Biochemist: A tryptophan near the target's N terminus stands out in this site, among strand and helix side chains that are largely hydrophobic. The target is a GIY-YIG domain-containing protein from Dehalococcoidia, possibly just one domain of it, and the design is a 92-residue minibinder.

Target: MEWCQIEWKGYYPISTNLTIPSSVNGSGIYAIYEGSGRTPQKLLYIGETYQQTFSQRLKQHQRQWLYKIDTKLLVAFGQVNLPKGTRISIERILDIESCFIYELRPPYNNMSKNGHCGRDFLIFNLGKIGVMNKVICADNKLIKLIKASNK

Starting binder: MEKHKFKFTLEDGSEIEIEYEIDEEVESVTVKVVKLGPDMLFIIIKINKNTWYILLDLEKKEALAAVSDDKNSILKLRFKGKFGIDITVEVQ

The predicted pose of the binder on its target:
Amino acid sequence: MEWCQIEWKGYYPISTNLTIPSSVNGSGIYAIYEGSGRTPQKLLYIGETYQQTFSQRLKQHQRQWLYKIDTKLLVAFGQVNLPKGTRISIERILDIESCFIYELRPPYNNMSKNGHCGRDFLIFNLGKIGVMNKVICADNKLIKLIKASNK
Amino acid sequence: MEKHKFKFTLEDGSEIEIEYEIDEEVESVTVKVVKLGPDMLFIIIKINKNTWYILLDLEKKEALAAVSDDKNSILKLRFKGKFGIDITVEVQ
Repeated sequence: MEWCQIEWKGYYPISTNLTIPSSVNGSGIYAIYEGSGRTPQKLLYIGETYQQTFSQRLKQHQRQWLYKIDTKLLVAFGQVNLPKGTRISIERILDIESCFIYELRPPYNNMSKNGHCGRDFLIFNLGKIGVMNKVICADNKLIKLIKASNK
Repeated sequence: MEKHKFKFTLEDGSEIEIEYEIDEEVESVTVKVVKLGPDMLFIIIKINKNTWYILLDLEKKEALAAVSDDKNSILKLRFKGKFGIDITVEVQ
């Protein structure tokens, strides 16, 4: 099992004229929320980008499906911090995204019938995590243990 | 701030002593330790209503990550064991 930290920055309102500061407009993992004002209330979608910027990816979502949602939308951007000496790769980013989708089941994400098929990550969420768990993984035994420890 | 101690025995029979300090009255403590690899431990500590998640590297003798579900409490942890293990973590 690999591990990473994700530092989340947000929450940015999504509009037709969304401007993302250049210091934040990178690549990695992002989370789209339904919210009120600047407060996220419901996680709608987890996405990734590796070769595109967050801005490019959000413009695609706006054209394809976000425009249909009549509530306030917020986004947070996750910088993936891997262990020293571990290189970021598209395969790792996809596996990390899959862990989020598997555990959190956002309504606008599709899940494979086989669930999580990539390598597992123990993911530590830091910063503006909205309504997400502090720790994310796709290992059912570990998810059960974390839930049992919180009772 | 009072210090509390307990010991955890790993599958190989070695022991890790966990000492903790927190600035609230302790009513309940639950600790779970999960081995994720040869030298990697994932530790879940619940104190009262709050849960803390720590990832340790026993070879590097450091805490790799630490987070909590409550930002209002500060938890000070010390992990001691054989082979020079002596790791201190402060989590908010």

Structural biologist: Every structure and every shift in binding here comes from computation, not measurement. That tryptophan is the target's W3, and the binder approaches the site with its strands.

Biochemist: The first variant makes the binder substitutions L64->A and D69->A. Strand residue L64 rests against target W3, while loop residue D69 grazes target K134 and N150. What happens?

Structural biologist: Predicted binding is improved, and this becomes the current lead. A64 only brushes target W3 and Q5, and A69 stays peripheral. A smaller side chain may let the sheet settle closer, though either substitution could be responsible.

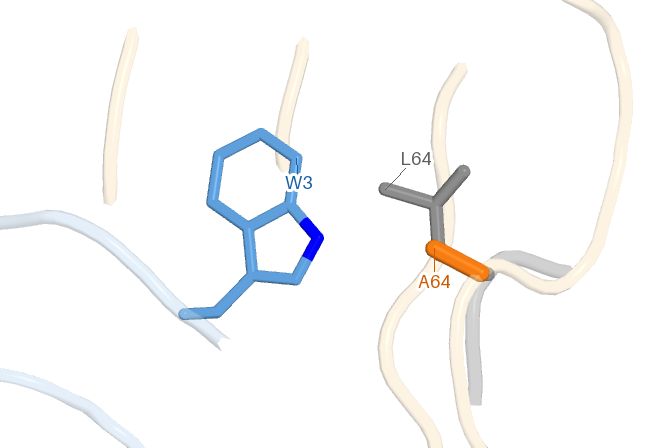
L64->A beside target W3, with the old side chain gray, the new one orange and target residues blue. Here and below, any dashes link polar atoms that lie close in one sampled model; the text counts only contacts that most of the models share.

Biochemist: What about V29->A, K32->I and A66->V, all in strands? K32 lies against target L145, A66 skims target F124 and L126, and V29 has no regular partner.

Structural biologist: The variant is inferior by the score. None of the new residues keeps a steady hold on the target. Losing L145 might matter, as might removing bulk from the binder's own fold at 29.

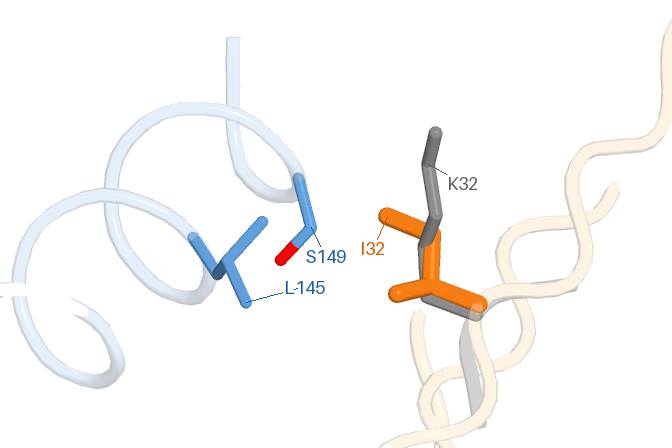
K32->I with target L145 and S149.

Biochemist: And K32->I, again by target L145, paired with D23->N in a loop off the interface?

Structural biologist: Predicted binding is essentially unchanged, so the current lead stays. Here I32 does reach L145, apparently replacing the lysine's hydrocarbon stem. That points toward V29->A or A66->V in the previous loss.

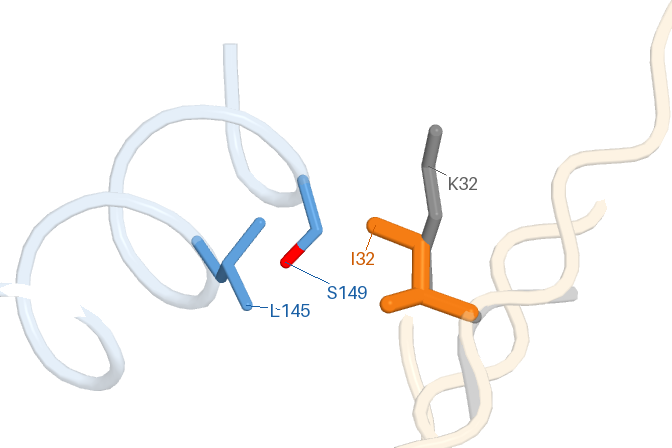
K32->I near target L145 and S149.

Biochemist: Next come M40->Q and E59->A. Strand residue M40 leans on target W3, and loop residue E59 has no lasting contact.

Structural biologist: The modelled interface deteriorates sharply. The binder has no reliable placement, so there are no new contacts to interpret or to blame on either substitution.

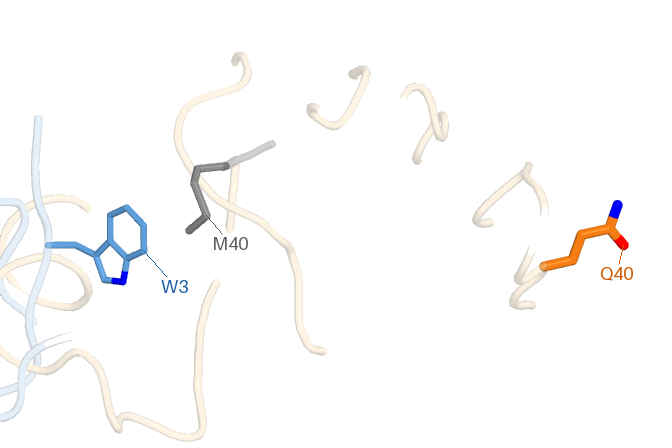
M40->Q near target W3, with the variant laid onto the earlier design's pose.

Biochemist: How do H4->K and E62->Q fare? Neither strand residue engages the target consistently.

Structural biologist: This variant scores below the current lead. Both positions remain unengaged. Elsewhere, binder M40 leaves target W3 while binder A65 meets it, and binder V34 moves from target L142 to L145. Those shifts offer no clear explanation.

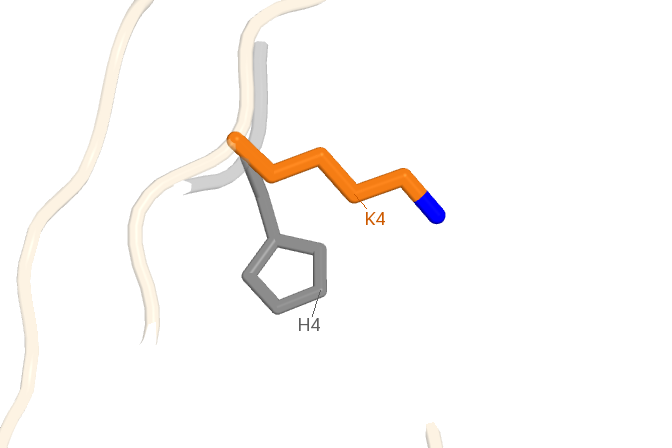
H4->K, with no target residue close enough to draw.

Biochemist: Suppose M40->Q and E62->Q are combined with I47->V. Of these strand residues, only M40 has a steady partner, target W3.

Structural biologist: The combination is superior by the score and becomes the current lead, keeping A64 and A69. Q40 touches target M1 and hydrogen bonds to its backbone. Q62 lies against target W3, P83 and K84, bonding to the K84 backbone, while V47 stays clear. The amides plausibly secure this edge of the site. Yet each glutamine also appears in a losing variant, so context matters and no single substitution earns the credit.

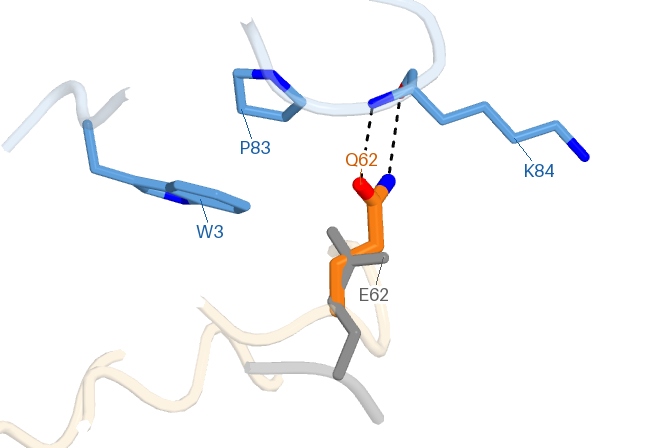
E62->Q with target W3, P83 and K84, the old binder laid onto the new pose.

Biochemist: What follows from L56->R and R78->K, at strand positions without stable target contacts?

Structural biologist: They are expected to reduce affinity. Neither gains a partner. Binder K60 finds a hydrogen bond to target T86, but binder F42 loses target L142. Arginine in place of leucine may unsettle the binder's own packing.

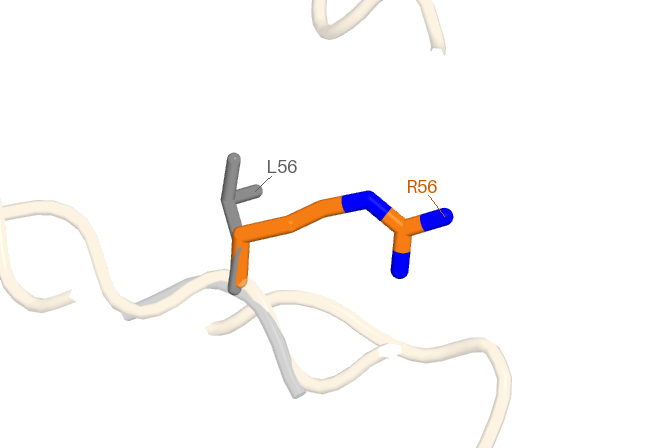
L56->R, with no target residue near enough to show.

Biochemist: Then T51->P and Q92->N? Strand residue T51 now only grazes target N150, and terminal Q92 is off the interface.

Structural biologist: Predicted binding is greatly reduced. P51 skims target S149 and N150, while binder K46 loses its bond to the N150 backbone and binder I44 leaves target I146. Proline lacks a backbone NH and may distort the strand.

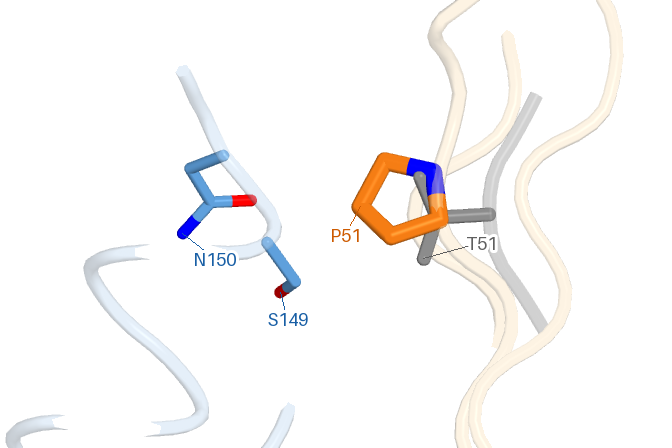
T51->P beside target S149 and N150.

Biochemist: Consider Y53->F with L56->R. Strand residue Y53 nestles against target F124, K134, V135 and I146 and hydrogen bonds to N150. L56 has no target partner.

Structural biologist: The variant scores far below the current lead, and no dependable complex emerges. Phenylalanine lacks the bonding hydroxyl, but L56->R already features in a loss, so both are suspects.

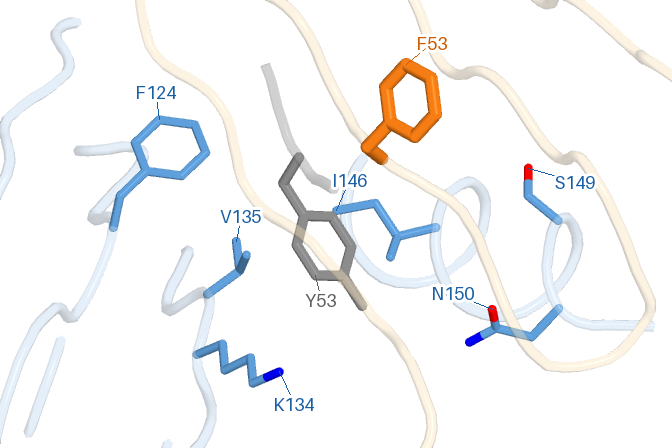
Y53->F with target F124, K134, V135, I146, S149 and N150.

Biochemist: What of the strand substitutions K46->E and I54->L? K46 hydrogen bonds to the backbone of target N150 and K151, and I54 just brushes target F124.

Structural biologist: A large reduction in affinity is expected. E46 loses hold of the target, L54 stays marginal, and binder L36 and I44 lose target L142 and I146. Lysine can donate bonds to the oxygens at the target's C terminus, whereas glutamate would probably be repelled there.

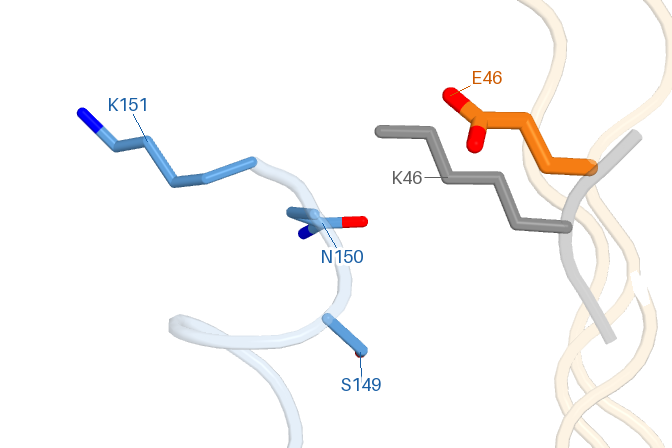
K46->E near target S149, N150 and K151.

Biochemist: Now take T51->P, Y53->F and V67->P. T51 skims target N150, Y53 bonds to it from its hydrophobic patch, and strand residue V67 grazes target K134.

Structural biologist: The modelled interface deteriorates. P51 meets target S149 and N150, and P67 makes a backbone bond to K134. F53 keeps target V135 and I146 and touches S149 and N150, but loses F124, K134 and the hydrogen bond. Binder K46 also lets go of N150. The new contacts apparently cannot offset these losses.

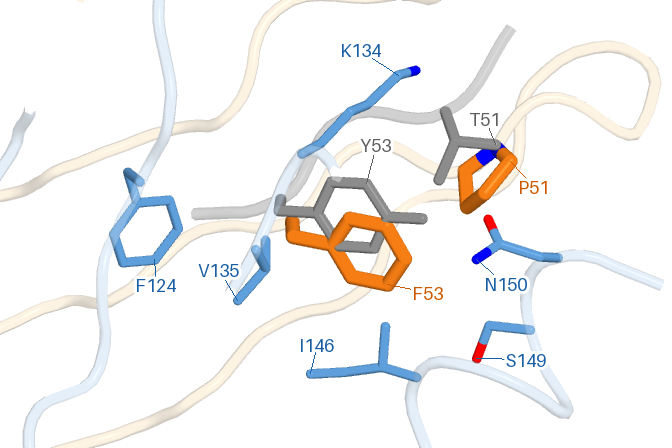
Y53->F and T51->P with target F124, K134, V135, I146, S149 and N150.

Biochemist: And K46->L with A64->W? K46 holds the target's terminal backbone, and A64 now sits snugly against target W3, Q5 and F124.

Structural biologist: That is far inferior by the score. L46 cannot make the lysine's bonds and only brushes target S149. W64 keeps the same neighbours, but binder F42, I44 and Y53 each lose a target partner. Its bulk may push the sheet away, though the missing lysine could suffice.

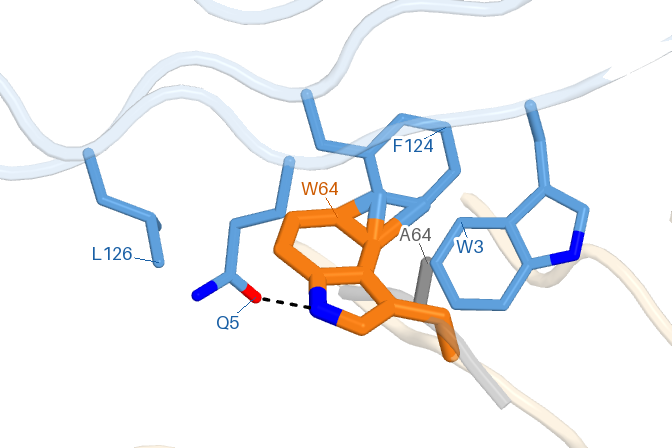
A64->W with target W3, Q5, F124 and L126.

Biochemist: How about I18->V, Y53->F and A66->V? Strand residue I18 is off the interface, Y53 bonds to target N150, and A66 lies against target F124 and K134.

Structural biologist: Predicted binding is reduced. V18 stays away and V66 keeps its partners, while F53 again loses the bond and both F124 and K134. Every variant with F53 falls short, suggesting that the hydroxyl positions the ring, although it never changes alone.

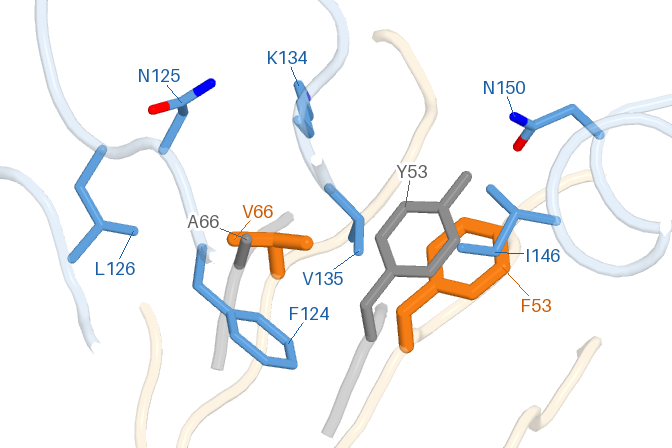
Y53->F and A66->V with target F124, N125, L126, K134, V135, I146 and N150.

Biochemist: Next are E17->D, Q62->E and V67->P. Strand residue E17 has no partner, Q62 meets target W3, P83 and K84, and V67 skims target K134.

Structural biologist: The result scores below the current lead. D17 stays unengaged, and E62 keeps the glutamine's contacts, including the backbone bond, so these do not require an amide. P67 touches target L126 and bonds through its backbone to K134, but binder K46 loses its terminal bonds. The proline may be shifting the sheet.

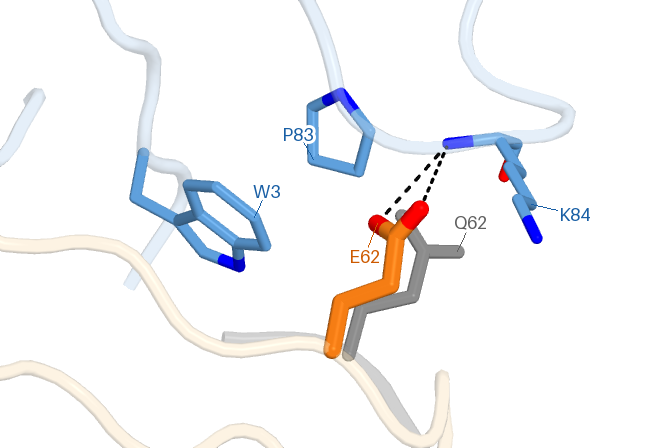
Q62->E with target W3, P83 and K84.

Biochemist: What about L55->N, A63->G and A69->I? Strand residue L55 sits against target W3, L122 and F124, A63 grazes target W3 and Q5, and A69 has no steady partner.

Structural biologist: These are expected to reduce affinity substantially. N55 keeps the same neighbours, while G63 and I69 only brush target W3 and K134, respectively. A polar amide probably suits this greasy patch poorly, and glycine may loosen the strand.

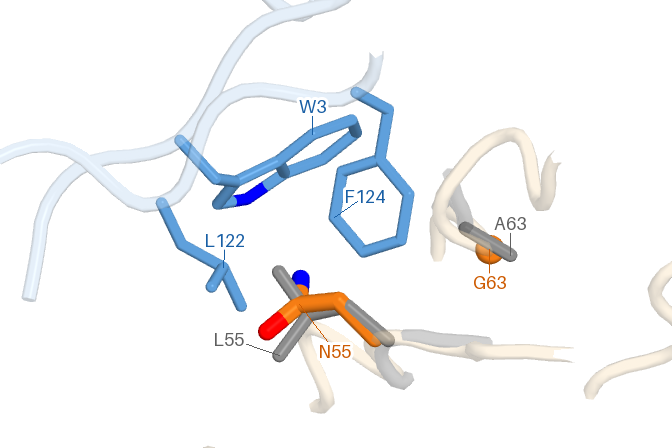
L55->N and A63->G with target W3, L122 and F124.

Biochemist: And L55->W, A63->E and A64->L? L55 and A64 share target W3 and F124, with A63 at the fringe.

Structural biologist: The modelled interface deteriorates severely, leaving no trustworthy arrangement of the chains. All three side chains grow, so crowding is plausible, but there are no contacts to confirm it.

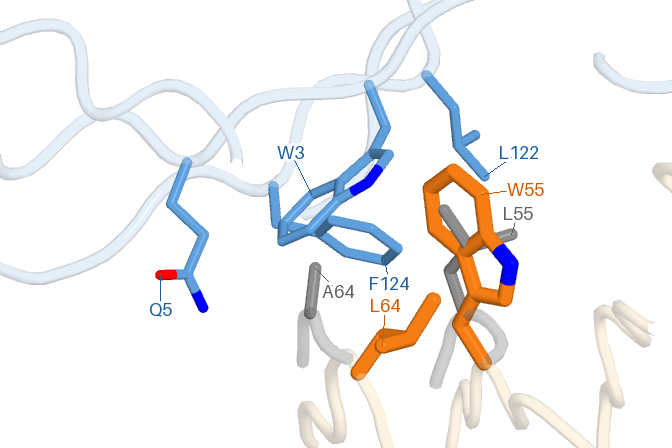
L55->W and A64->L with target W3, Q5, L122 and F124.

Biochemist: Consider K60->E, Q62->L and S68->R. Loop residues K60 and S68 touch target P83 and K134, respectively, and Q62 bonds to the target's K84 backbone.

Structural biologist: Predicted binding is much reduced. E60 disengages, and L62 retains only target W3, its side chain unable to hydrogen bond. R68 stays against K134, bringing positive charges together. Any of these could contribute.

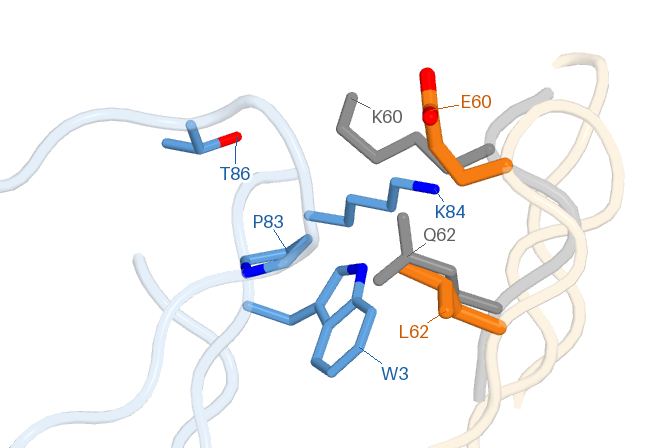
Q62->L and K60->E with target W3, P83, K84 and T86.

Biochemist: What happens with L55->I and A65->H? L55 contacts target W3, L122 and F124, while strand residue A65 skims target Q5, F124 and L126.

Structural biologist: The pair is markedly inferior by the score. I55 no longer reaches L122, H65 presses against W3, Q5 and F124, and binder Q40 loses target M1. Isoleucine's earlier branching may fit poorly, or histidine may crowd the surface.

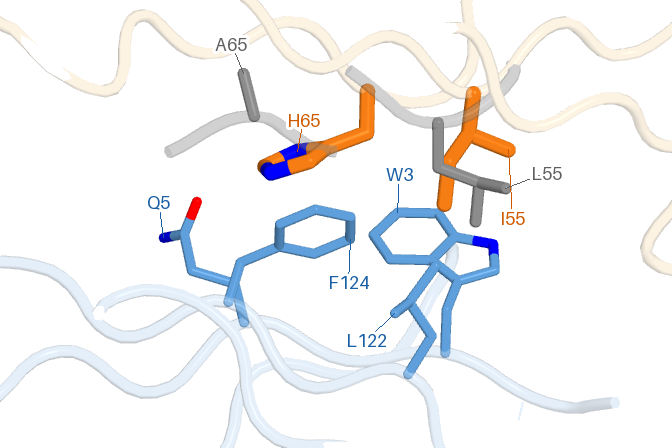
L55->I and A65->H with target W3, Q5, L122 and F124.

Biochemist: Which design is best overall?

Structural biologist: The one carrying M40->Q, I47->V, E62->Q, L64->A and D69->A. It scores far above the start, with a confidently predicted interface.

Final binder: MEKHKFKFTLEDGSEIEIEYEIDEEVESVTVKVVKLGPDQLFIIIKVNKNTWYILLDLEKKQAAAAVSADKNSILKLRFKGKFGIDITVEVQ

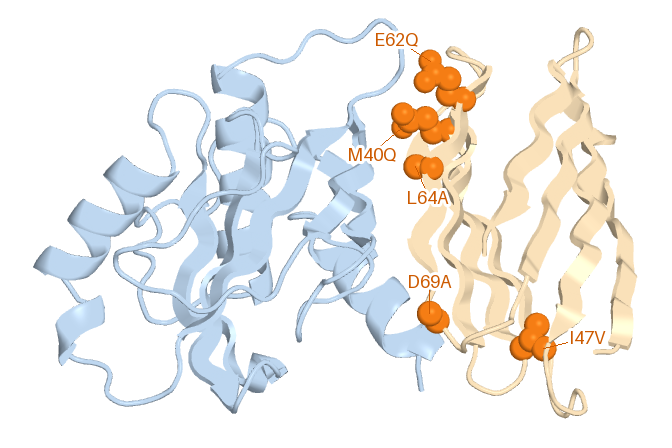
The final complex, with the target pale blue, the binder pale orange and side chains differing from the start as orange spheres.

Biochemist: So what does this target want from a binder?

Structural biologist: The predictions favor a hydrophobic centre with hydrogen bonds at its edges, though substitutions always come in groups, so individual roles are inferred. Binder L55 covers target W3, L122 and F124, with the small A64 and A66 close by. Binder F42 and I44, never varied, carry the hydrophobic contact toward the target's L142 and I146, and position 32 appears to accept lysine or isoleucine beside target L145.

At one edge, the predictions favor a tyrosine at binder 53 bonding to target N150, and a lysine at 46 reaching the target's terminal backbone. At the other, they favor polar residues, here Q40 and Q62, that bond to the backbone of target M1 and K84. They argue against extra bulk at binder 63 to 66, polar or differently shaped replacements for L55, prolines at 51 or 67, arginine at 56 or 68, and losing the bonding groups of K46 and Y53.